Client: The target is PTS fructose transporter subunit IIA, from unclassified Planctomycetota.

Its sequence is: MKLLGFLAPEAVIDDLQARDKSGAIKEMVAMLKKTGLLKTKQVPAVVKALLAREKLGSTGIGKGVAVPHARCKGVKSVLGLLARSTQGVQFDALDGEPVYVFFLLLSAPDASGEHLACLERVSLLLRDTNFCRFLKEAEDKKEVVELLKEAEENLKAAEKF

The starting minibinder is: GKMSAEEYRELLERIERILERVKKEIKESDKGDEDSRYVRFIAKMLYQEAALLMIELEELMNQ

Here is the predicted structure of the unmutated complex.
């Protein structure tokens, strides 16, 4: 499973305008619609599913990172989006700090294996504090894509056959 | 869609591996510093998702 297989480069958001959780989730889902990865009819249900998941426990896991995720009817397979915020978003993070980098993940209800595999892969990346720092400091979308390619190569090298 | 028996087994094995690794990480991250809390939060998030999928998988196996 490749990071750029579910984190579409065209959907990367370089600077979220939203300042709070609801706004950030809506802005990220709107980008998925803008790039054609979601249809307009799917947007309200997807936003609702992501916000409902957040109420079970914030996915703002600390150190400026959040992983908003949900399984939602009508979503095909697995869709991901990477977003950054220069000013930070009030995302109710578990360490009480703003969030600057978001890994959003949406999955079909019957894509349970892929959903878990993608979350596991993102979770491995998040343990690498240098990667997280480089991601926050990247100049533009091109650099973000390069970091993801390097991370994918590192994950492949660490996997056993 | 319906899973083949092989796909079902592979998913179950992945869930079990993730749960074991995450349980170990949660235990090892009990140092009380900020880096340990961060790792603990990542692990807890993944544990919750894996546990939910395990329940769903068991329900499918009983149909």

All structures and outcomes here are computed predictions, not measurements.

As a first step, could mutating the binder's alanine 50 to glutamine and leucine 53 to histidine weaken the interaction?

Consultant: Yes, it likely weakens it greatly. Both original residues rest against target Leu116, and the variant finds no reliable placement. Polar replacements probably suit that greasy surface poorly. The starting design remains the template, meaning the best design so far.

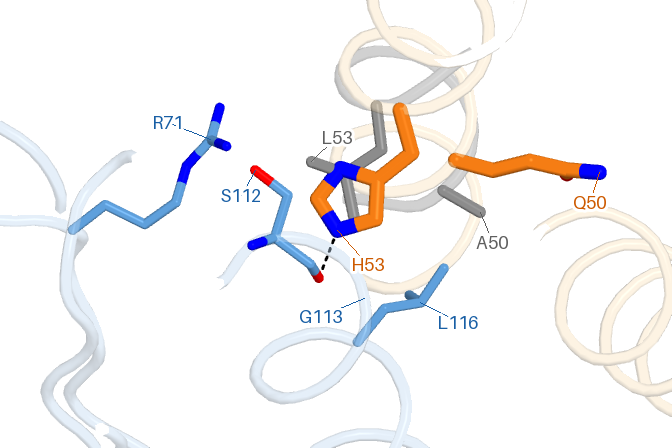
Alanine 50 to glutamine and leucine 53 to histidine near target Ser112 and Leu116, with old side chains gray, new ones orange and target residues blue. The close-ups each come from a single predicted structure, whose polar contacts are dashed; the text counts only contacts that most of the models share.

Client: With glutamate 34 to proline and leucine 53 to isoleucine, does the variant bind less well than the template?

Consultant: No, it is predicted to bind better. Ile53 keeps target Ser112 and Leu116 and adds Arg71, while binder Glu49 gains packing against target His115 and Leu116. Position 34 only grazes target Lys63 either way, so isoleucine's shape may explain the gain, though neither mutation is isolated. Both enter the template.

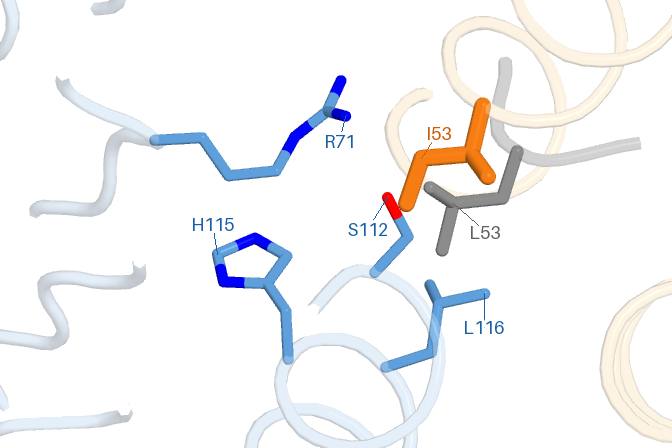
Leucine 53 to isoleucine beside target Arg71, Ser112, His115 and Leu116.

Client: Do phenylalanine 41 to isoleucine and isoleucine 42 to valine reduce affinity?

Consultant: Yes, predicted affinity falls sharply. Position 41 loses target Leu94, and position 42 loses target Ile61, Leu126 and Arg127, keeping only Ser123. The smaller side chains seem to leave this patch underfilled.

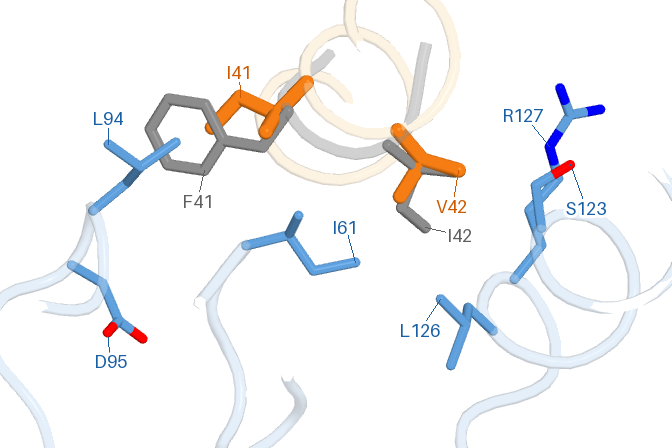
Phenylalanine 41 to isoleucine and isoleucine 42 to valine near target Ile61, Leu94 and Leu126.

Client: Should leucine 11 to tyrosine, phenylalanine 41 to proline and methionine 61 to glutamate be avoided?

Consultant: Together, yes: modelled binding drops steeply, with no dependable docking. In the template, Leu11 meets target Ser112, Phe41 covers target Ile61 and Leu94, and Met61 makes no lasting contact. Proline may disrupt the second helix, which carries most of the interface.

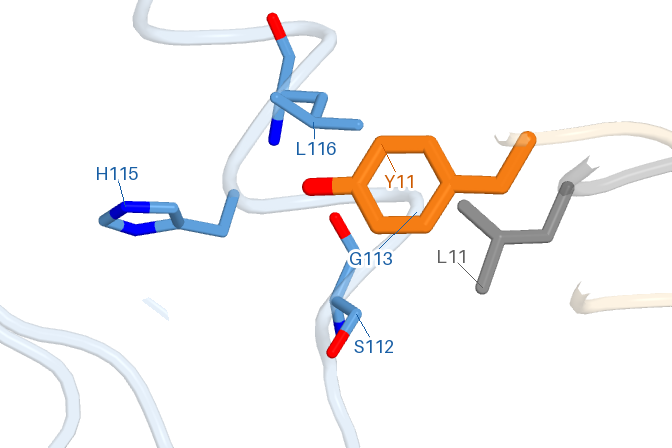
Leucine 11 to tyrosine, overlaid on the template's pose, near target Ser112 and Leu116.

Client: Is the binder improved by glutamate 25 to aspartate, tyrosine 38 to methionine and isoleucine 42 to methionine?

Consultant: It appears not; predicted binding is about level, so the template stays. Asp25 preserves the salt bridge to target Arg127. Met38 packs much as tyrosine does but loses the hydrogen bond to target Leu126's backbone, and Met42 keeps target Ile61 and Ser123. New packing by binder Pro34 and Asp35 against target Lys63 may offset the losses.

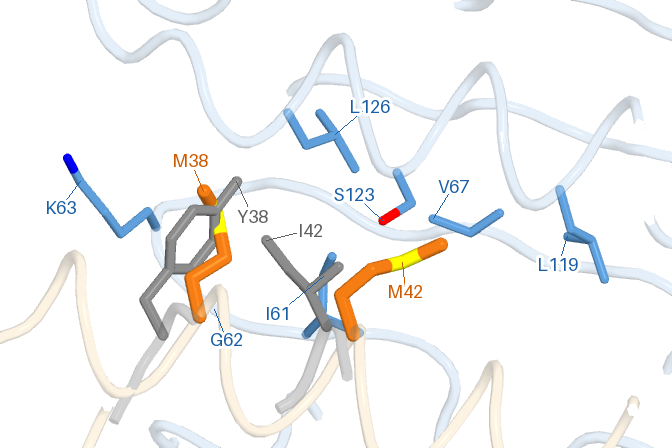
Tyrosine 38 to methionine and isoleucine 42 to methionine near target Ile61, Lys63 and Leu126.

Client: Could leucine 11 to histidine and methionine 45 to serine weaken the interaction?

Consultant: Yes, a large loss is expected, and the binder's position becomes uncertain. Met45 lies across target Ile61, Val67 and His69, which small, polar serine probably cannot cover. Replacing Leu11 beside target Ser112 may contribute.

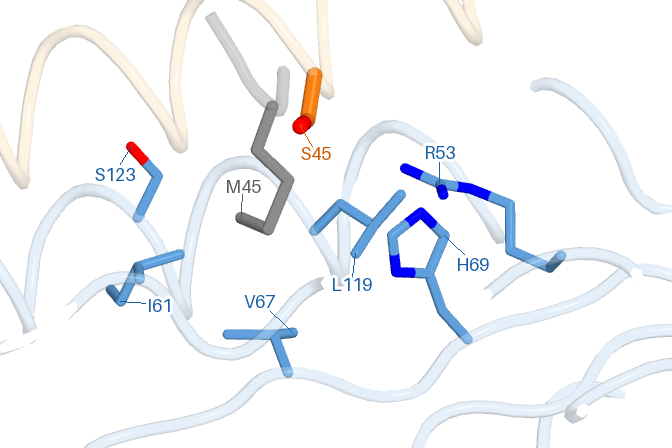
Methionine 45 to serine facing target Ile61, Val67 and His69.

Client: With isoleucine 15 to asparagine and leucine 46 to valine, does the variant bind less well than the template?

Consultant: Yes, less well in the model. Leu46 presses against target Leu119 and Glu120, whereas valine, apparently too short, only brushes Leu119 and Ser123. Position 15 stays marginal, but neighbouring binder Arg14 loses its salt bridge to target Glu120.

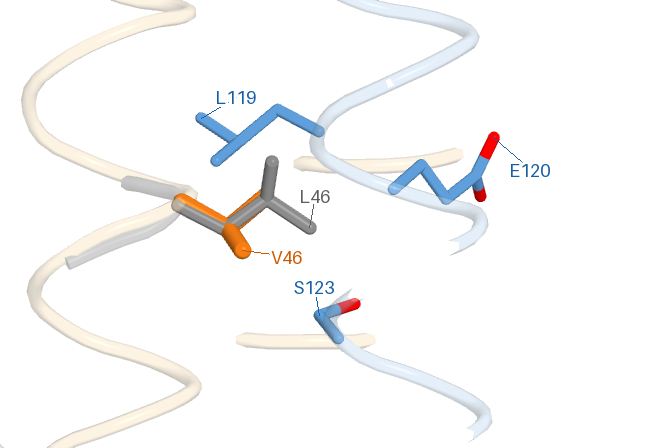
Leucine 46 to valine beside target Leu119, Glu120 and Ser123.

Client: Do leucine 52 to phenylalanine and isoleucine 53 to valine reduce affinity?

Consultant: Yes, computed affinity decreases. Val53 no longer reaches target Arg71, and binder Glu49 loses its packing against target His115 and Leu116. Phe52 merely skims target Leu56 and Arg71, so its bulk seems to offer little compensation.

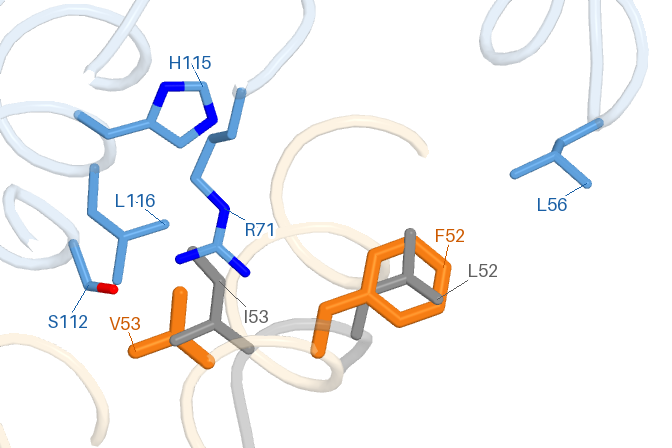
Leucine 52 to phenylalanine and isoleucine 53 to valine near target Leu56, Arg71 and Leu116.

Client: Should the step combining proline 34 to leucine, phenylalanine 41 to tyrosine and isoleucine 42 to valine be avoided?

Consultant: Yes, predicted binding drops heavily, leaving no trustworthy complex. Both variants containing Val42 fare badly, suggesting that valine cannot span target Ile61 and Leu126 as isoleucine does. Both also alter position 41, however, so the blame is uncertain.

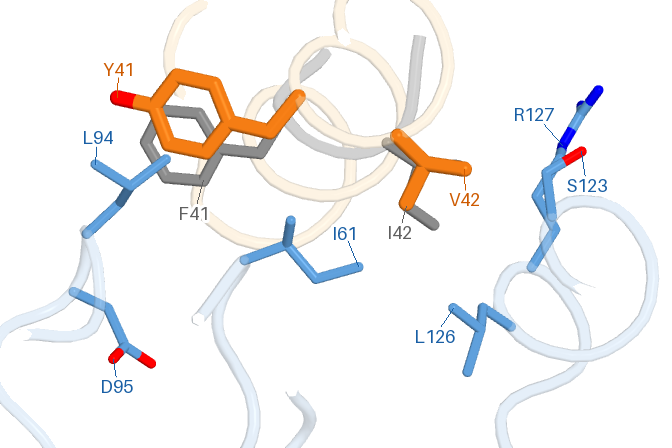
Phenylalanine 41 to tyrosine and isoleucine 42 to valine near target Ile61, Leu94 and Ser123.

Client: Is the binder improved by valine 39 to glutamate, glutamate 49 to glutamine and glutamate 56 to tryptophan?

Consultant: It appears not; modelled binding is far worse, with no clear arrangement. Glu49 and Glu56 form salt bridges with target Arg53 and Arg71 respectively, which neutral replacements cannot do. That probably matters more than Val39's faint contact with target Arg127.

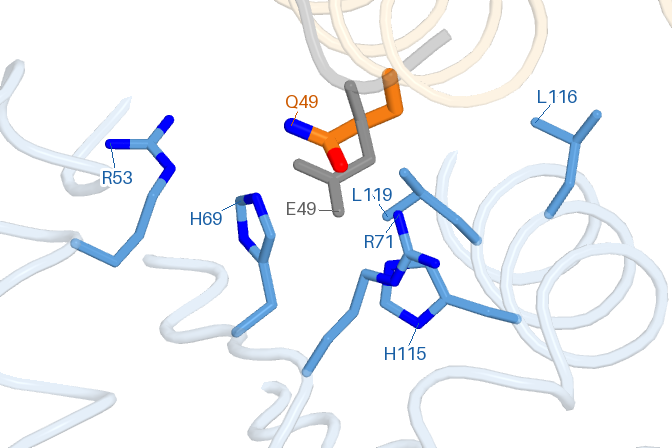
Glutamate 49 to glutamine among target Arg53, His69 and His115.

Client: Could isoleucine 42 to methionine and glutamate 49 to aspartate weaken the interaction?

Consultant: Yes, it is predicted to weaken severely, and docking becomes unreliable. Met42 is tolerated in an earlier combination, which points toward Asp49. It keeps the charge but may be too short to bridge to target Arg53 while hydrogen bonding with His69 and His115.

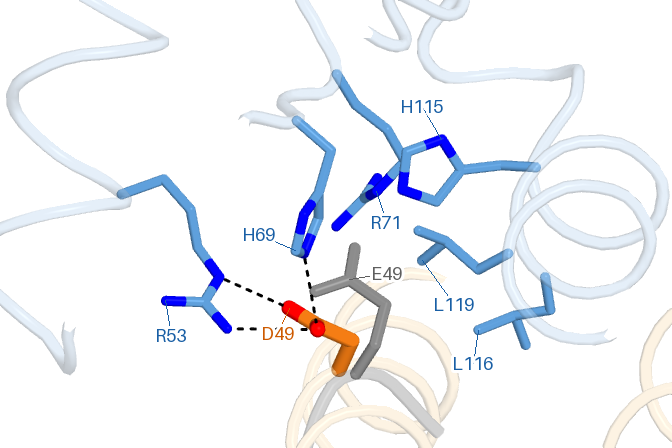
Glutamate 49 to aspartate among target Arg53, His69 and His115.

Client: With arginine 21 to proline and leucine 52 to arginine, does the variant bind less well than the template?

Consultant: Yes, it is expected to bind less well. Leu52 lightly touches target Leu56, while Arg52 puts positive charge near target Arg53, probably causing repulsion. Pro21 removes a similar pairing of like charges with target Arg127, but makes no stable contact and may distort the first helix.

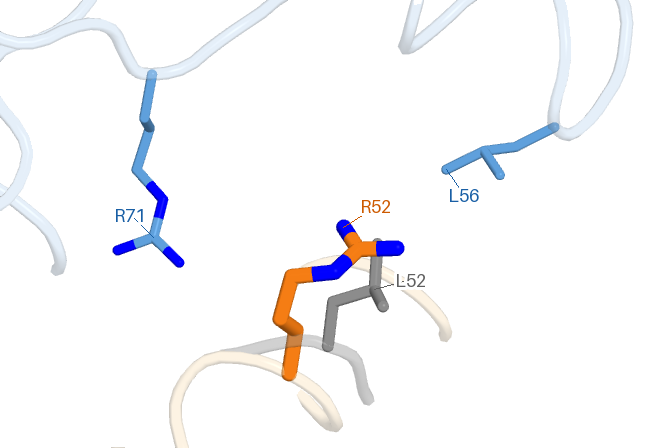
Leucine 52 to arginine near target Leu56 and Arg71.

Client: Do methionine 45 to phenylalanine and glutamate 49 to glycine reduce affinity?

Consultant: Yes, predicted affinity decreases greatly, and no convincing complex emerges. Glycine has no side chain to replace Glu49's salt bridge and hydrogen bonds, and a rigid ring may fit target Val67 and His69 less easily than flexible methionine.

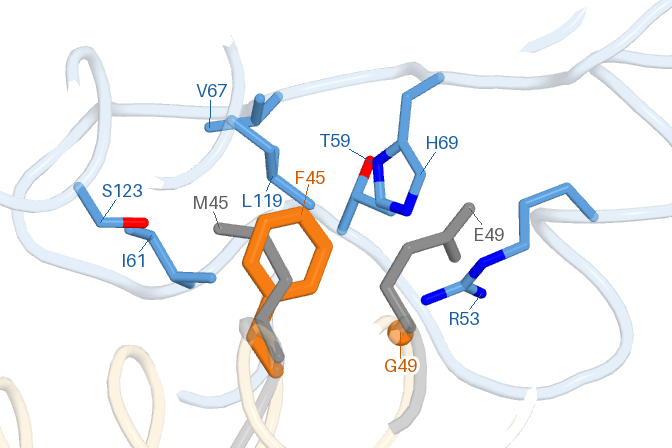
Methionine 45 to phenylalanine and glutamate 49 to glycine, overlaid on the template's pose, near target Arg53, Val67 and His69.

Client: Should phenylalanine 41 to tyrosine with glutamate 49 to tyrosine be avoided?

Consultant: Yes, computed binding falls a long way, with the placement unresolved. Tyr49 is uncharged and probably too bulky for glutamate's site by target Arg53 and His69. An added hydroxyl at position 41, near target Leu94, could also hurt.

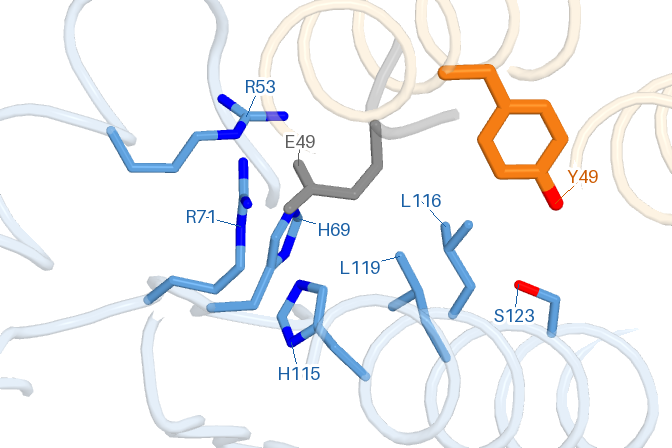
Glutamate 49 to tyrosine, overlaid on the template's pose, near target Arg53, His69 and His115.

Client: Is the binder improved by tyrosine 38 to threonine and isoleucine 53 to glutamate?

Consultant: It appears not; predicted binding worsens drastically, without a credible docking. Threonine likely cannot match tyrosine's reach across target Ile61, Gly62, Lys63 and Leu126, and Glu53 would put charge against hydrophobic target Leu116.

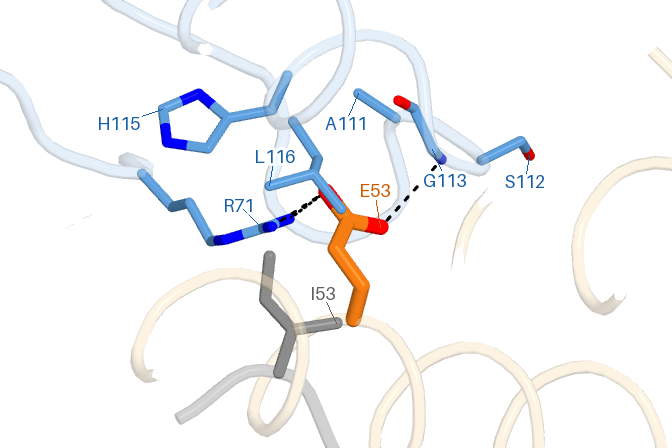
Isoleucine 53 to glutamate beside target Arg71, Ser112 and Leu116.

Client: Could aspartate 35 to phenylalanine and phenylalanine 41 to asparagine weaken the interaction?

Consultant: Unlikely; they are predicted to strengthen it. Phe35 trades a salt bridge with target Lys63 for packing against Lys63 and Thr129. Asn41 still touches target Ile61 and Leu94, and its amide adds a hydrogen bond to Ile61's backbone. Either could drive the gain, and both join the template.

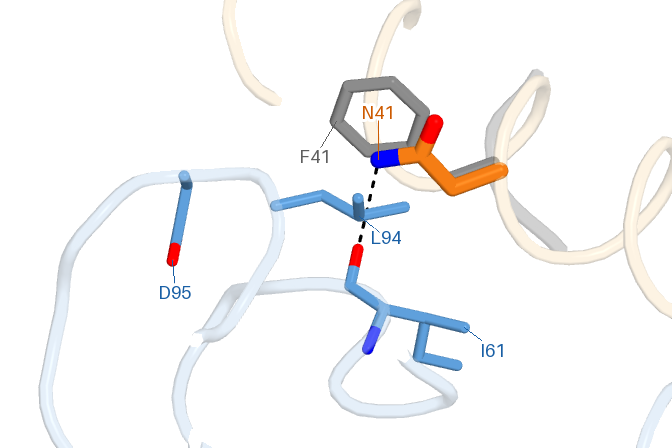
Phenylalanine 41 to asparagine beside target Ile61, Leu94 and Asp95.

Client: Do methionine 3 to isoleucine, lysine 31 to glycine and alanine 50 to valine reduce affinity?

Consultant: No, modelled affinity increases. Ala50 only grazes target Leu116 in the template, while the larger, still nonpolar valine sits against it. That is the likeliest cause, since loop positions 3 and 31 make no persistent contact, though they could act indirectly. All three are carried forward.

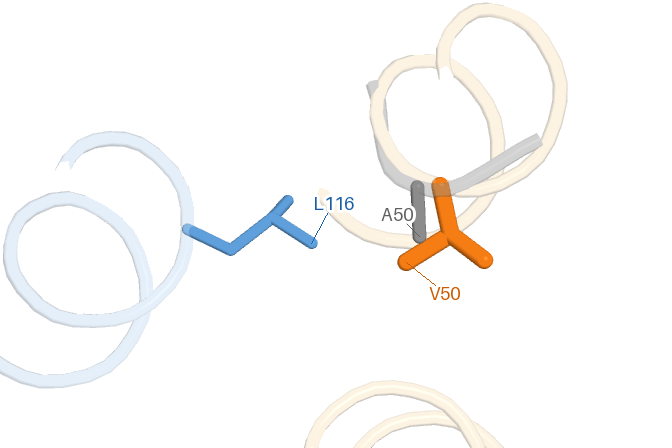
Alanine 50 to valine beside target Leu116.

Client: With isoleucine 18 to glutamine and isoleucine 42 to methionine, does the variant bind less well than the template?

Consultant: Yes, far less well by prediction. Met42 keeps isoleucine's partners, but Gln18 gives up the packing against target Leu116 and Glu120, and binder Leu11, Arg14 and Arg21 also lose contacts. The polar replacement seems to loosen the first helix's hold.

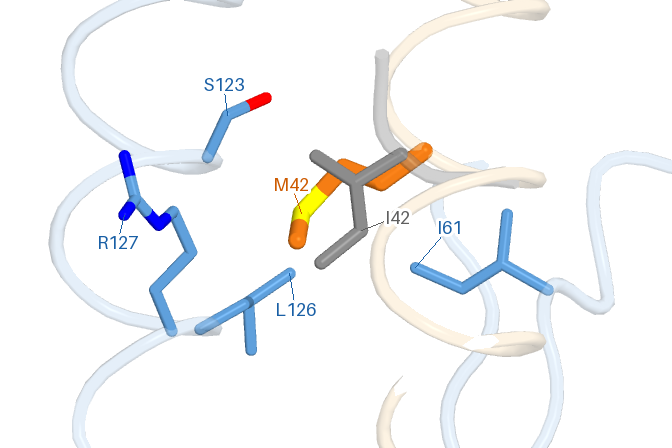
Isoleucine 42 to methionine among target Ile61, Ser123, Leu126 and Arg127.

Client: Which design is best overall?

Consultant: The template carrying Ile3, Gly31, Pro34, Phe35, Asn41, Val50 and Ile53. It is predicted to bind far better than the start, with a confidently modelled interface.

Its sequence is: GKISAEEYRELLERIERILERVKKEIKESDGGDPFSRYVRNIAKMLYQEVALIMIELEELMNQ

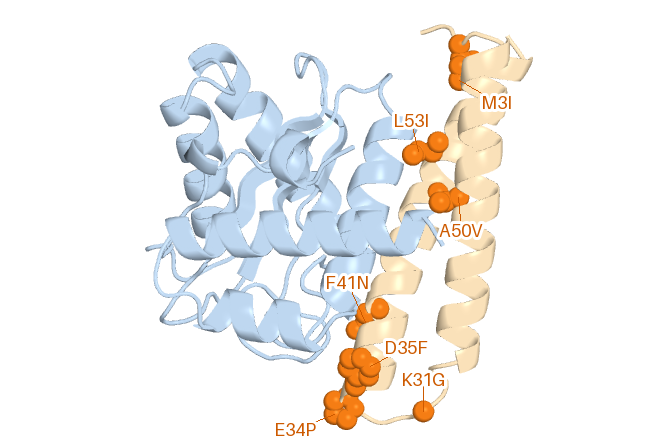
The final complex, with the target pale blue, the binder pale orange and side chains that differ from the start as orange spheres.

Client: What does this target want from a binder?

Consultant: The predictions favor a largely hydrophobic helical face built around Glu49, whose charge and length suit target Arg53, His69 and His115. On one side, binder Val50 and Ile53, with Ile18 from the first helix, cover target Leu116. On the other, sizeable side chains at binder positions 38, 42, 45 and 46 cover target Ile61, Val67, Leu119 and Leu126. Binder Phe35 and Asn41 together add packing and a backbone hydrogen bond. Around the rim, binder Arg14 and Arg21 pair with target Glu120, Glu25 with target Arg127, and Glu56 with target Arg71.

Because the mutations come in groups, single causes remain inferences. Still, the predictions argue against replacing Glu49, shortening binder positions 42, 45, 46 or 53, putting polar groups against target Leu116, adding positive charge near target Arg53, and placing proline in the middle of a helix.